The target is an ACT domain-containing protein from Planctomycetia.

Target sequence: MVQFSIFLANRVGKMMELVKWLDEQHVRIAALAVHEASDHAVVRVVTSNANVTRSVLTEQHLTFIESDILVVALDRDHTLSDMCRFVLSAELNIRFTYPLFGWEGGPAAIALAIDDPTMAGQILRRKEFRLLGEADMPSLPV

Starting nanobody, numbered sequentially along its chain: QVQLQESGGGLVQAGGSLRLSCAASGSSISDGAAGWYRQAPGKQREFVAISHEDRPQYAGSVKGRFTISRDNAKNTVYLQMNSLEPEDTAVYYCNVYKNDEFYWGQGTQVTVSA

Predicted starting complex, target first:
Amino acid sequence: MVQFSIFLANRVGKMMELVKWLDEQHVRIAALAVHEASDHAVVRVVTSNANVTRSVLTEQHLTFIESDILVVALDRDHTLSDMCRFVLSAELNIRFTYPLFGWEGGPAAIALAIDDPTMAGQILRRKEFRLLGEADMPSLPV
Amino acid sequence: QVQLQESGGGLVQAGGSLRLSCAASGSSISDGAAGWYRQAPGKQREFVAISHEDRPQYAGSVKGRFTISRDNAKNTVYLQMNSLEPEDTAVYYCNVYKNDEFYWGQGTQVTVSA
Repeated sequence: MVQFSIFLANRVGKMMELVKWLDEQHVRIAALAVHEASDHAVVRVVTSNANVTRSVLTEQHLTFIESDILVVALDRDHTLSDMCRFVLSAELNIRFTYPLFGWEGGPAAIALAIDDPTMAGQILRRKEFRLLGEADMPSLPV
Repeated sequence: QVQLQESGGGLVQAGGSLRLSCAASGSSISDGAAGWYRQAPGKQREFVAISHEDRPQYAGSVKGRFTISRDNAKNTVYLQMNSLEPEDTAVYYCNVYKNDEFYWGQGTQVTVSA
């Protein structure tokens, strides 16, 4: 999955515009986290459509970074503590995590930012964790 | 880990120009965002400019006068400052955002005399 880290110098108004622009393109914001850095914000988003998101951000002349992130479904047999245990025992460092917004019929899920997403993904799949992609996330209704 | 060293600061008359450089070491900045912040005496540090690839962003007070650029082969970011005003007087800090962390230089003094 793609995480966008978006730099917003005019923080409050621009964040509202960002949400509005994605809604107009029927793109679901699946997860969002905000980090304040001095006099601007870094907004992290995971969306239902990275290609459209990239186009929106580019058209609005925003500065952003894309990074690989895992989206891990959690359930009774695939718990958060088991996920953490498996990746830490492989000596992978978790940089941060944040929950996804739910959708109807969707699983509980967490965004996982980790040093080696490819290795972490292989480990978690071998332990039968479900890794979600954009196809698992419904777009916003028209 | 990224280590940053600024240069090119100094004293200049109003209307003049300066070019700041920031050399990075320890890691490449090609996959990160690189930028500039400034702090005047008694004020909070404020955003000046940031760039990732070909997508620059500027503070409104410097837009049209300052230009950020970078040379990934030299692992260096630049700030071209034109039409300098006394209110641009500050310590200018280089900044890199990479792996969800900010890295800061030690700063370089820019003084614009009337």

All structures and binding effects here come from computation, not experiment.

## Q57E and F102H

Do Q57E and F102H reduce the binder's predicted affinity? No, it seems steady, and the parent sequence stays. The nanobody docks differently, however. Its Phe102 lay against target Phe7, Ala37, His40 and Val42, whereas His102 keeps Phe7, meets His61 and Leu62, and hydrogen-bonds to Thr63. Binder position 57, previously little involved, gains a salt bridge to target Arg95.

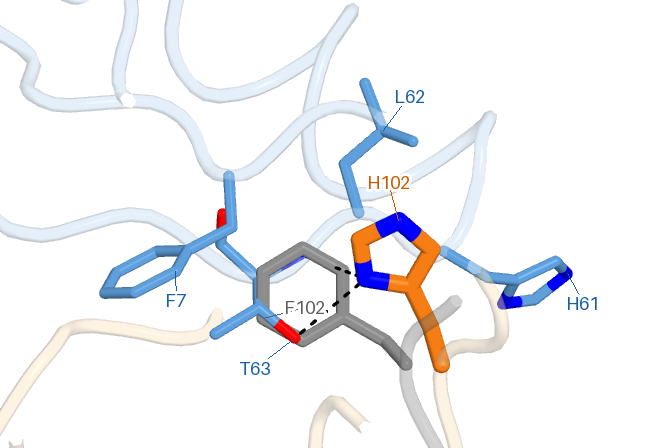
F102H near target Phe7 and Thr63, overlaid in the new pose, with the old side chain gray, the new orange and target residues blue. Each close-up shows one of several predicted models, with close polar atoms joined by dashes; a bond that most other predictions lack is treated as absent in the text.

## N99W

Does N99W leave predicted affinity intact? No, it actually increases, and this variant becomes the parent sequence. In the binder's CDR3 loop, both Asn99 and Trp99 only graze target Arg95, so the contacts don't explain the gain.

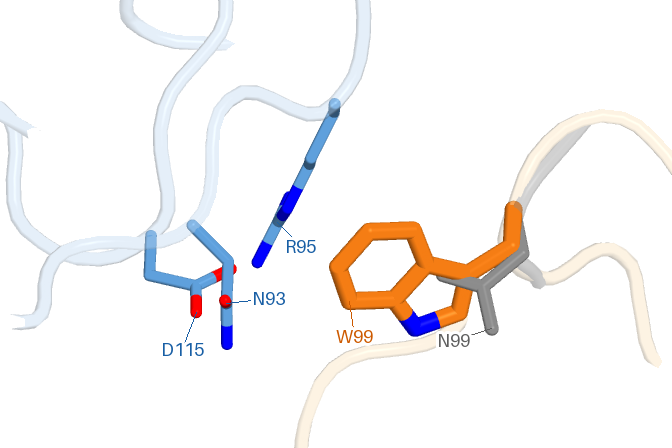
N99W with target Asn93, Arg95 and Asp115.

## A33P and W99D

Is pairing A33P with W99D harmful or helpful? Harmful, the prediction suggests. In CDR1, Pro33 adds target Phe7 and Thr63 to alanine's contact with Ile65, while the binder's Asp99 finds no lasting partner. The nanobody shifts, and its Arg55 loses a salt bridge to target Glu66. Neither substitution can be blamed alone.

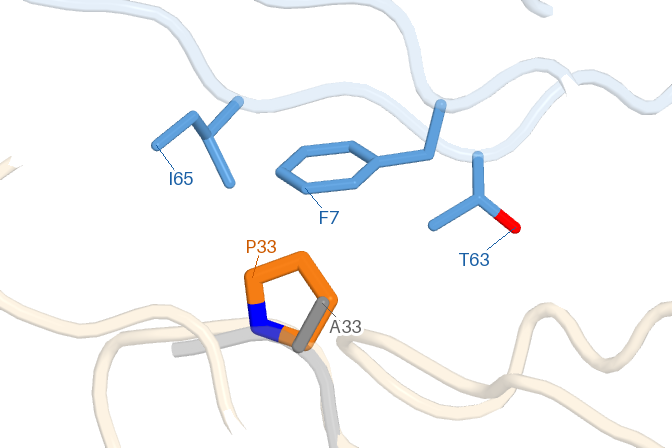
A33P with target Phe7, Thr63 and Ile65, overlaid in the new pose.

## Y97K

How would binding shift if the binder took on Y97K? It is predicted to weaken sharply, with no reliable docking. In CDR3, Tyr97 rests against target Phe7, Val42 and Ile65 and hydrogen-bonds to His35. A charged, flexible lysine is probably a poor replacement for a ring on this largely hydrophobic patch.

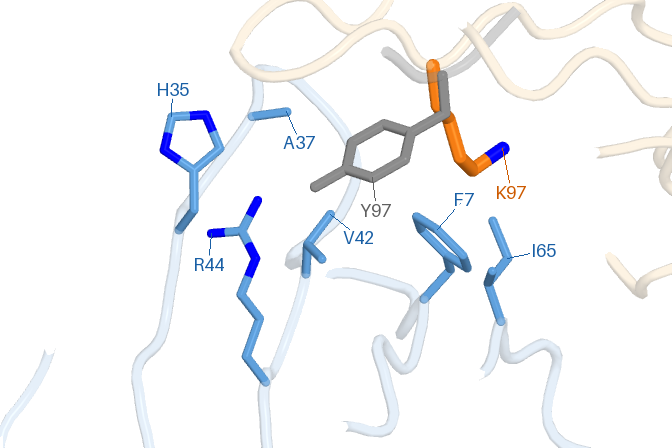
Y97K with target Phe7, His35, Val42 and Ile65.

## I50K and E53R

Is the variant with I50K and E53R predicted to strengthen or weaken binding? To weaken it greatly, leaving the binder's placement uncertain. In the parent's CDR2, Ile50 leans on target Phe7, while Glu53 just brushes target Glu66. Burying a charge beside Phe7 is a plausible cause, though the substitutions aren't separated.

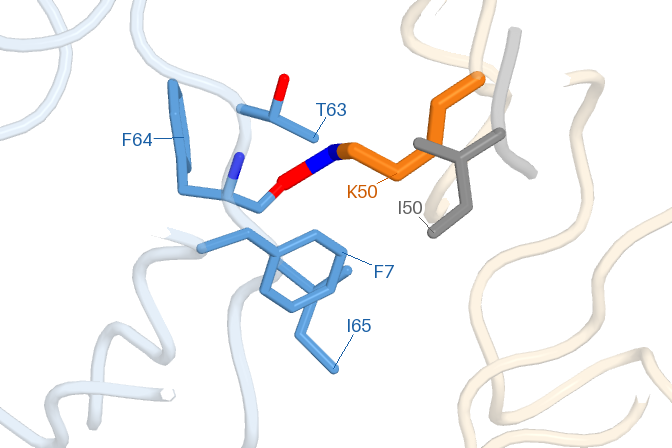
I50K with target Phe7, Thr63, Phe64 and Ile65.

## E53W

Does E53W reduce predicted affinity? Yes, it seems to decrease, and no convincing complex emerges. The binder's Glu53 hardly reaches target Glu66, so lost contacts offer little explanation. Tryptophan may be awkward for the loop to accommodate.

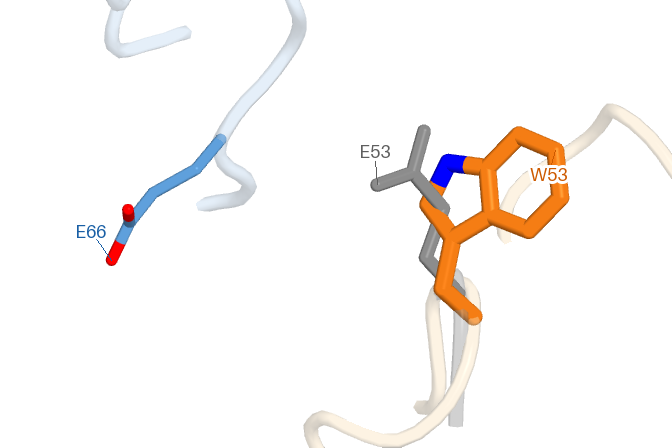
E53W near target Glu66, overlaid on the parent's pose.

## Q57T

Does Q57T leave modelled affinity intact? No, it actually rises, and the substitution joins the parent sequence. The binder's Gln57 hydrogen-bonded to the backbone of target Phe64; Thr57 instead bonds to target Thr63 through both backbone and side chain. The shorter residue may let CDR2 sit more snugly. As the binder shifts, its Ala33 gains target Phe7, although salt bridges to target Glu66 and Arg44 are lost.

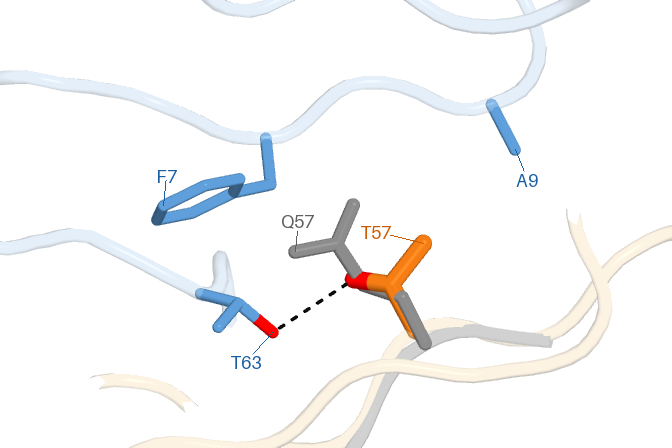
Q57T with target Phe7, Ala9 and Thr63, overlaid in the new pose.

## R55N and T57W

Are R55N and T57W together harmful or helpful? Very harmful to predicted binding, with no dependable pose. The binder's Arg55 lay along target His61, Leu62 and Phe64, and both replaced residues hydrogen-bonded to Thr63. Shortening one and enlarging the other probably disrupts that fit, but their shares are unknown.

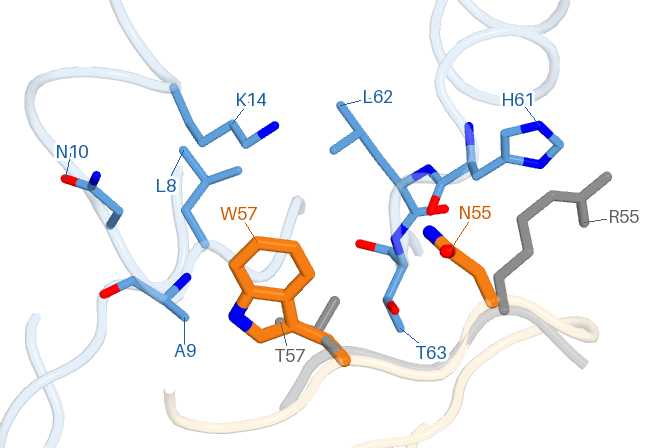
R55N and T57W near target His61, Leu62 and Thr63, overlaid on the parent's pose.

## S51A

How would predicted binding shift with S51A? Probably not at all, so the parent keeps Ser51. Either residue at this CDR2 position only skims target Thr63, suggesting the hydroxyl contributes little.

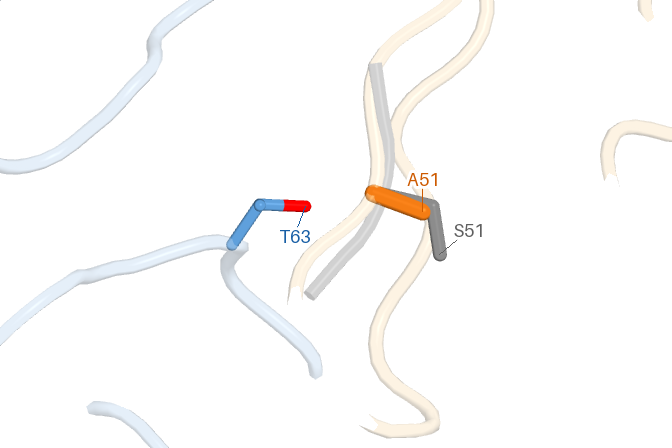
S51A beside target Thr63.

## D100V

Is D100V predicted to strengthen or weaken binding? Neither, and the parent sequence stands. The binder gives up Asp100's hydrogen bond to target Gln3 and salt bridge to Arg95. Its Val100 still rests on target Arg95 and Phe96 and bonds through its backbone to Arg44. New hydrogen bonds from binder Trp99 to target Ser67 and Asp68 may help offset the losses.

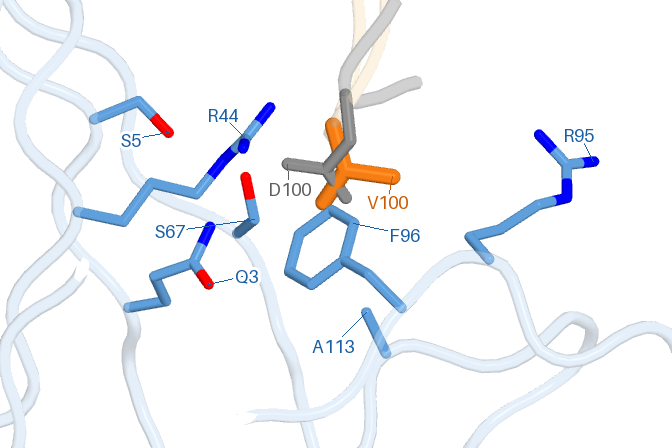
D100V with target Gln3, Arg44, Arg95 and Phe96.

## W99D

Does W99D alone reduce predicted affinity? No, it seems steady, and Trp99 stays. Binder Asp99 turns a glancing contact with target Arg95 into a salt bridge, and binder Asp100 regains one with target Arg44. Exposed charge pairs often yield little net benefit, since water already solvates them well.

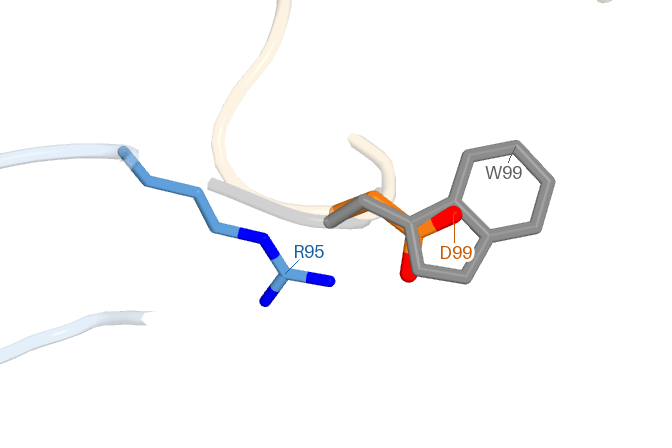
W99D beside target Arg95.

## G32Y and E101R

Do G32Y and E101R leave computed affinity intact? No, it increases, and both enter the parent sequence. Binder position 32 still only grazes target Ile65, and position 101 has no consistent partner before or after. Nearby, binder Trp99 settles against target Arg95 and binder Asp100 gains a salt bridge to target Arg44. The benefit may be indirect, and neither substitution can claim it alone.

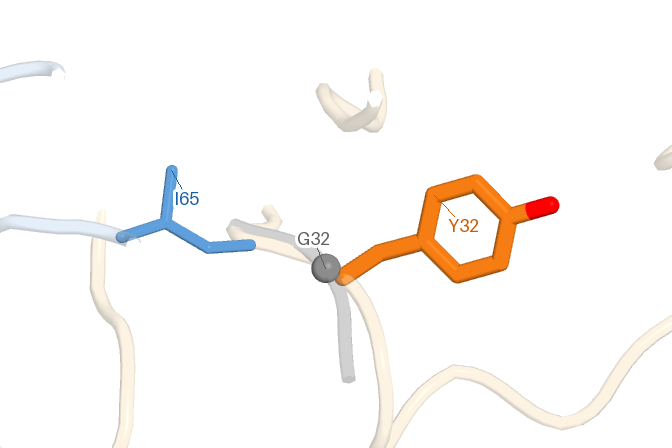
G32Y beside target Ile65.

## F102S

Is F102S harmful or helpful to predicted binding? Harmful, apparently. In CDR3, Phe102 touches target Val42, whereas serine holds no contact, and binder Asp100 loses its salt bridge to target Arg95. The ring may both cover hydrophobic surface and support the loop.

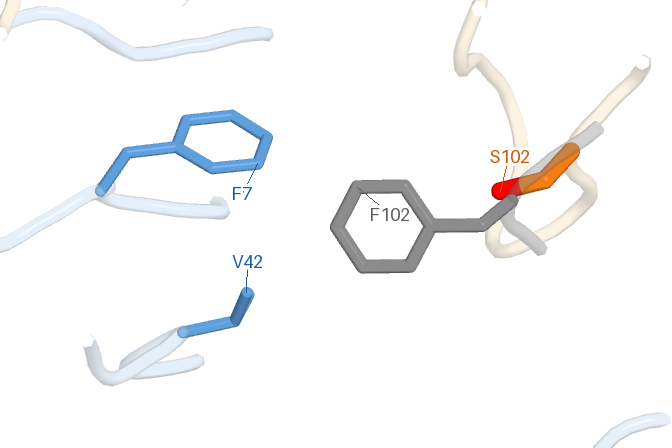
F102S with target Phe7 and Val42.

## T57Q

How would binding shift if T57Q restored the original glutamine? It is expected to weaken greatly, with no trustworthy docking. The binder's Thr57 touches target Ala9 and hydrogen-bonds to Thr63. Glutamine was workable at the start, but the present arrangement seems to depend on threonine's compact shape and hydroxyl.

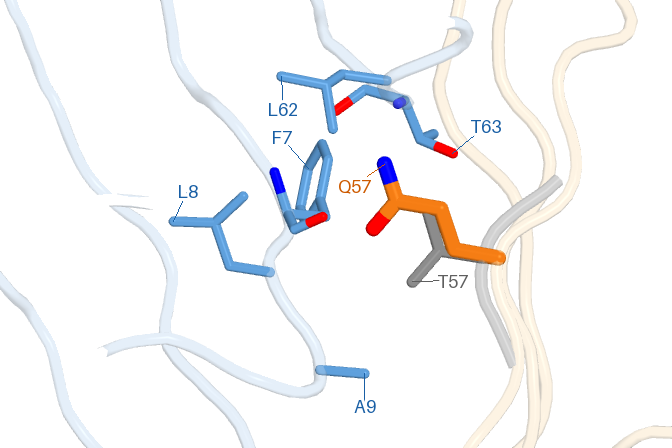
T57Q near target Ala9 and Thr63, overlaid on the parent's pose.

## W99D alongside Tyr32 and Arg101

Is W99D predicted to strengthen or weaken binding in this parent sequence? To strengthen it, and the substitution is kept. Binder Asp99 preserves the backbone hydrogen bond to target Arg95, while binder Arg101 now lies against that arginine and forms a salt bridge with target Asp115. Removing the bulky tryptophan may make room for Arg101, which would explain why the same substitution was neutral beside Glu101.

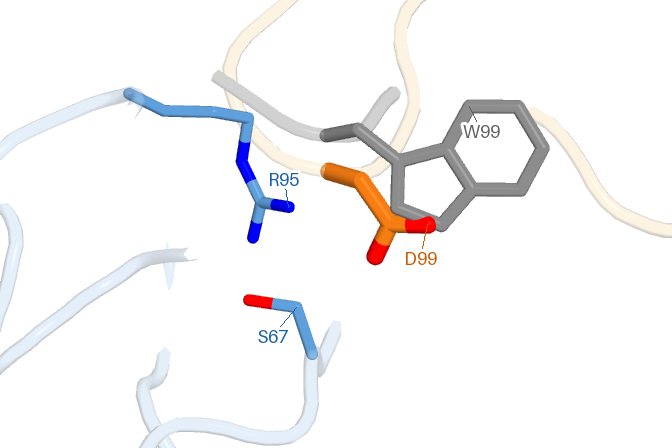
W99D with target Ser67 and Arg95.

## F102I

Does F102I reduce predicted affinity? Yes, it seems to fall. Binder Phe102 now only brushes target Phe7, yet isoleucine keeps no contact, and binder Tyr97 loses its hydrogen bond to target Ser5. Hydrophobicity alone seems insufficient. A flat ring may matter, consistent with serine's loss and the tolerance of histidine, albeit with Q57E and in another pose.

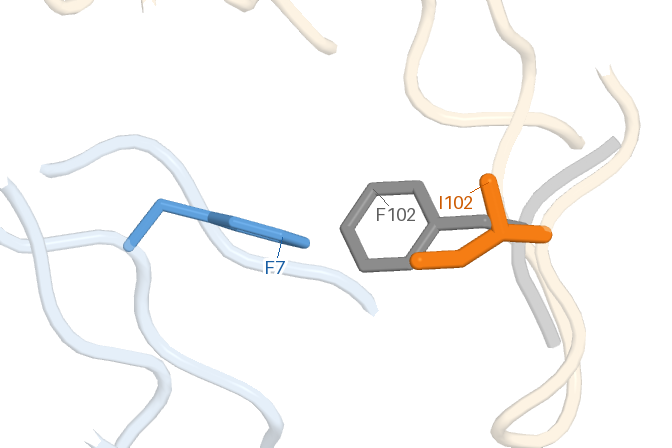
F102I beside target Phe7.

## H52N and D100K

Do H52N and D100K leave predicted affinity intact? No, it drops steeply, and the binder cannot be placed reliably. Its His52 rested on target Ile65, and its Asp100 paired with target Arg44 and Arg95. Valine was tolerated at position 100 earlier, so repulsion between lysine and those arginines may matter more than losing the acid. H52N could also contribute.

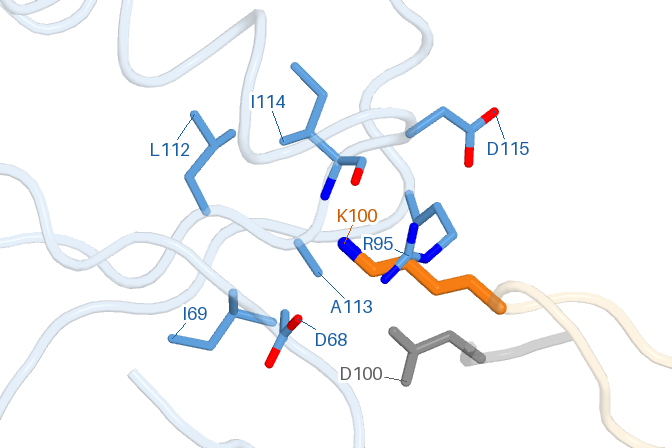
D100K near target Arg95 and Asp115, overlaid on the parent's pose.

## S51A revisited

Is S51A harmful or helpful in the current parent sequence? Neither, by prediction, so Ser51 remains. Both residues again barely reach target Thr63, and added contact between binder Asp99 and target Arg95 brings no clear benefit.

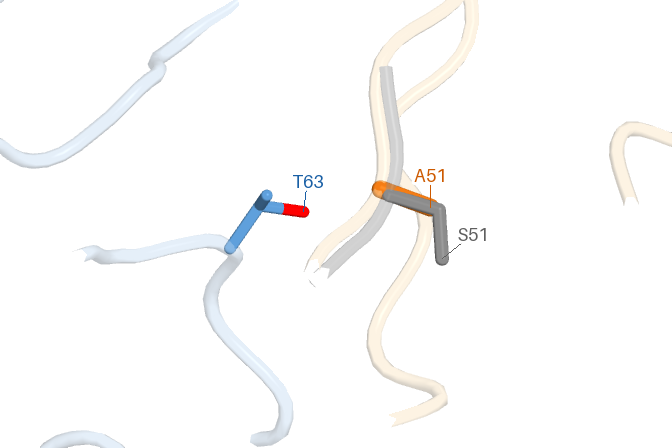
S51A with target Thr63.

## What this target wants

The best design carries G32Y, Q57T, N99D and E101R, and is predicted to bind far better than the starting nanobody.

Its sequence: QVQLQESGGGLVQAGGSLRLSCAASGSSISDYAAGWYRQAPGKQREFVAISHEDRPTYAGSVKGRFTISRDNAKNTVYLQMNSLEPEDTAVYYCNVYKDDRFYWGQGTQVTVSA

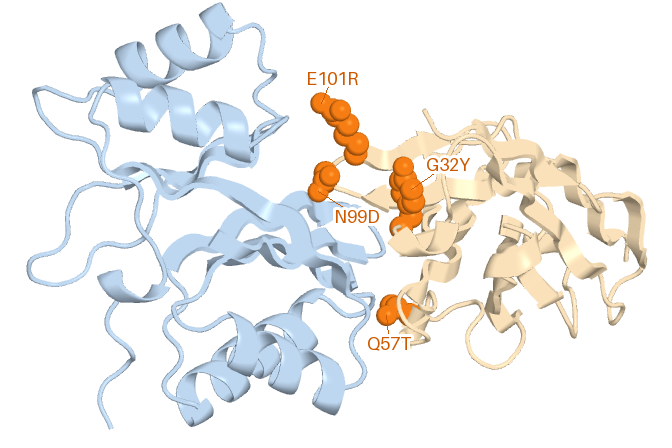
The final complex, with the target pale blue, the binder pale orange and side chains changed from the start as orange spheres.

The predictions favor hydrophobic and aromatic cover for target Phe7 and Ile65, supplied by binder Ala33, Ile50, His52 and Tyr97. Beside that patch, they favor a compact threonine at binder position 57, which joins Arg55 in hydrogen-bonding to target Thr63. Framework Tyr37 and Phe47 contact target His40, though neither was varied.

In CDR3, the preferred combination complements the target's charges: binder Asp100 faces target Arg44 and Arg95, while binder Arg101 reaches target Asp115 once binder position 99 is aspartate. Phenylalanine is favored over serine or isoleucine at binder position 102, despite little direct contact.

The predictions argue against lysine at binder position 97, tryptophan at 53 and a return to glutamine at 57. Lysine at 50 or 100 and tryptophan at 57 also look risky, though each appears only alongside another substitution.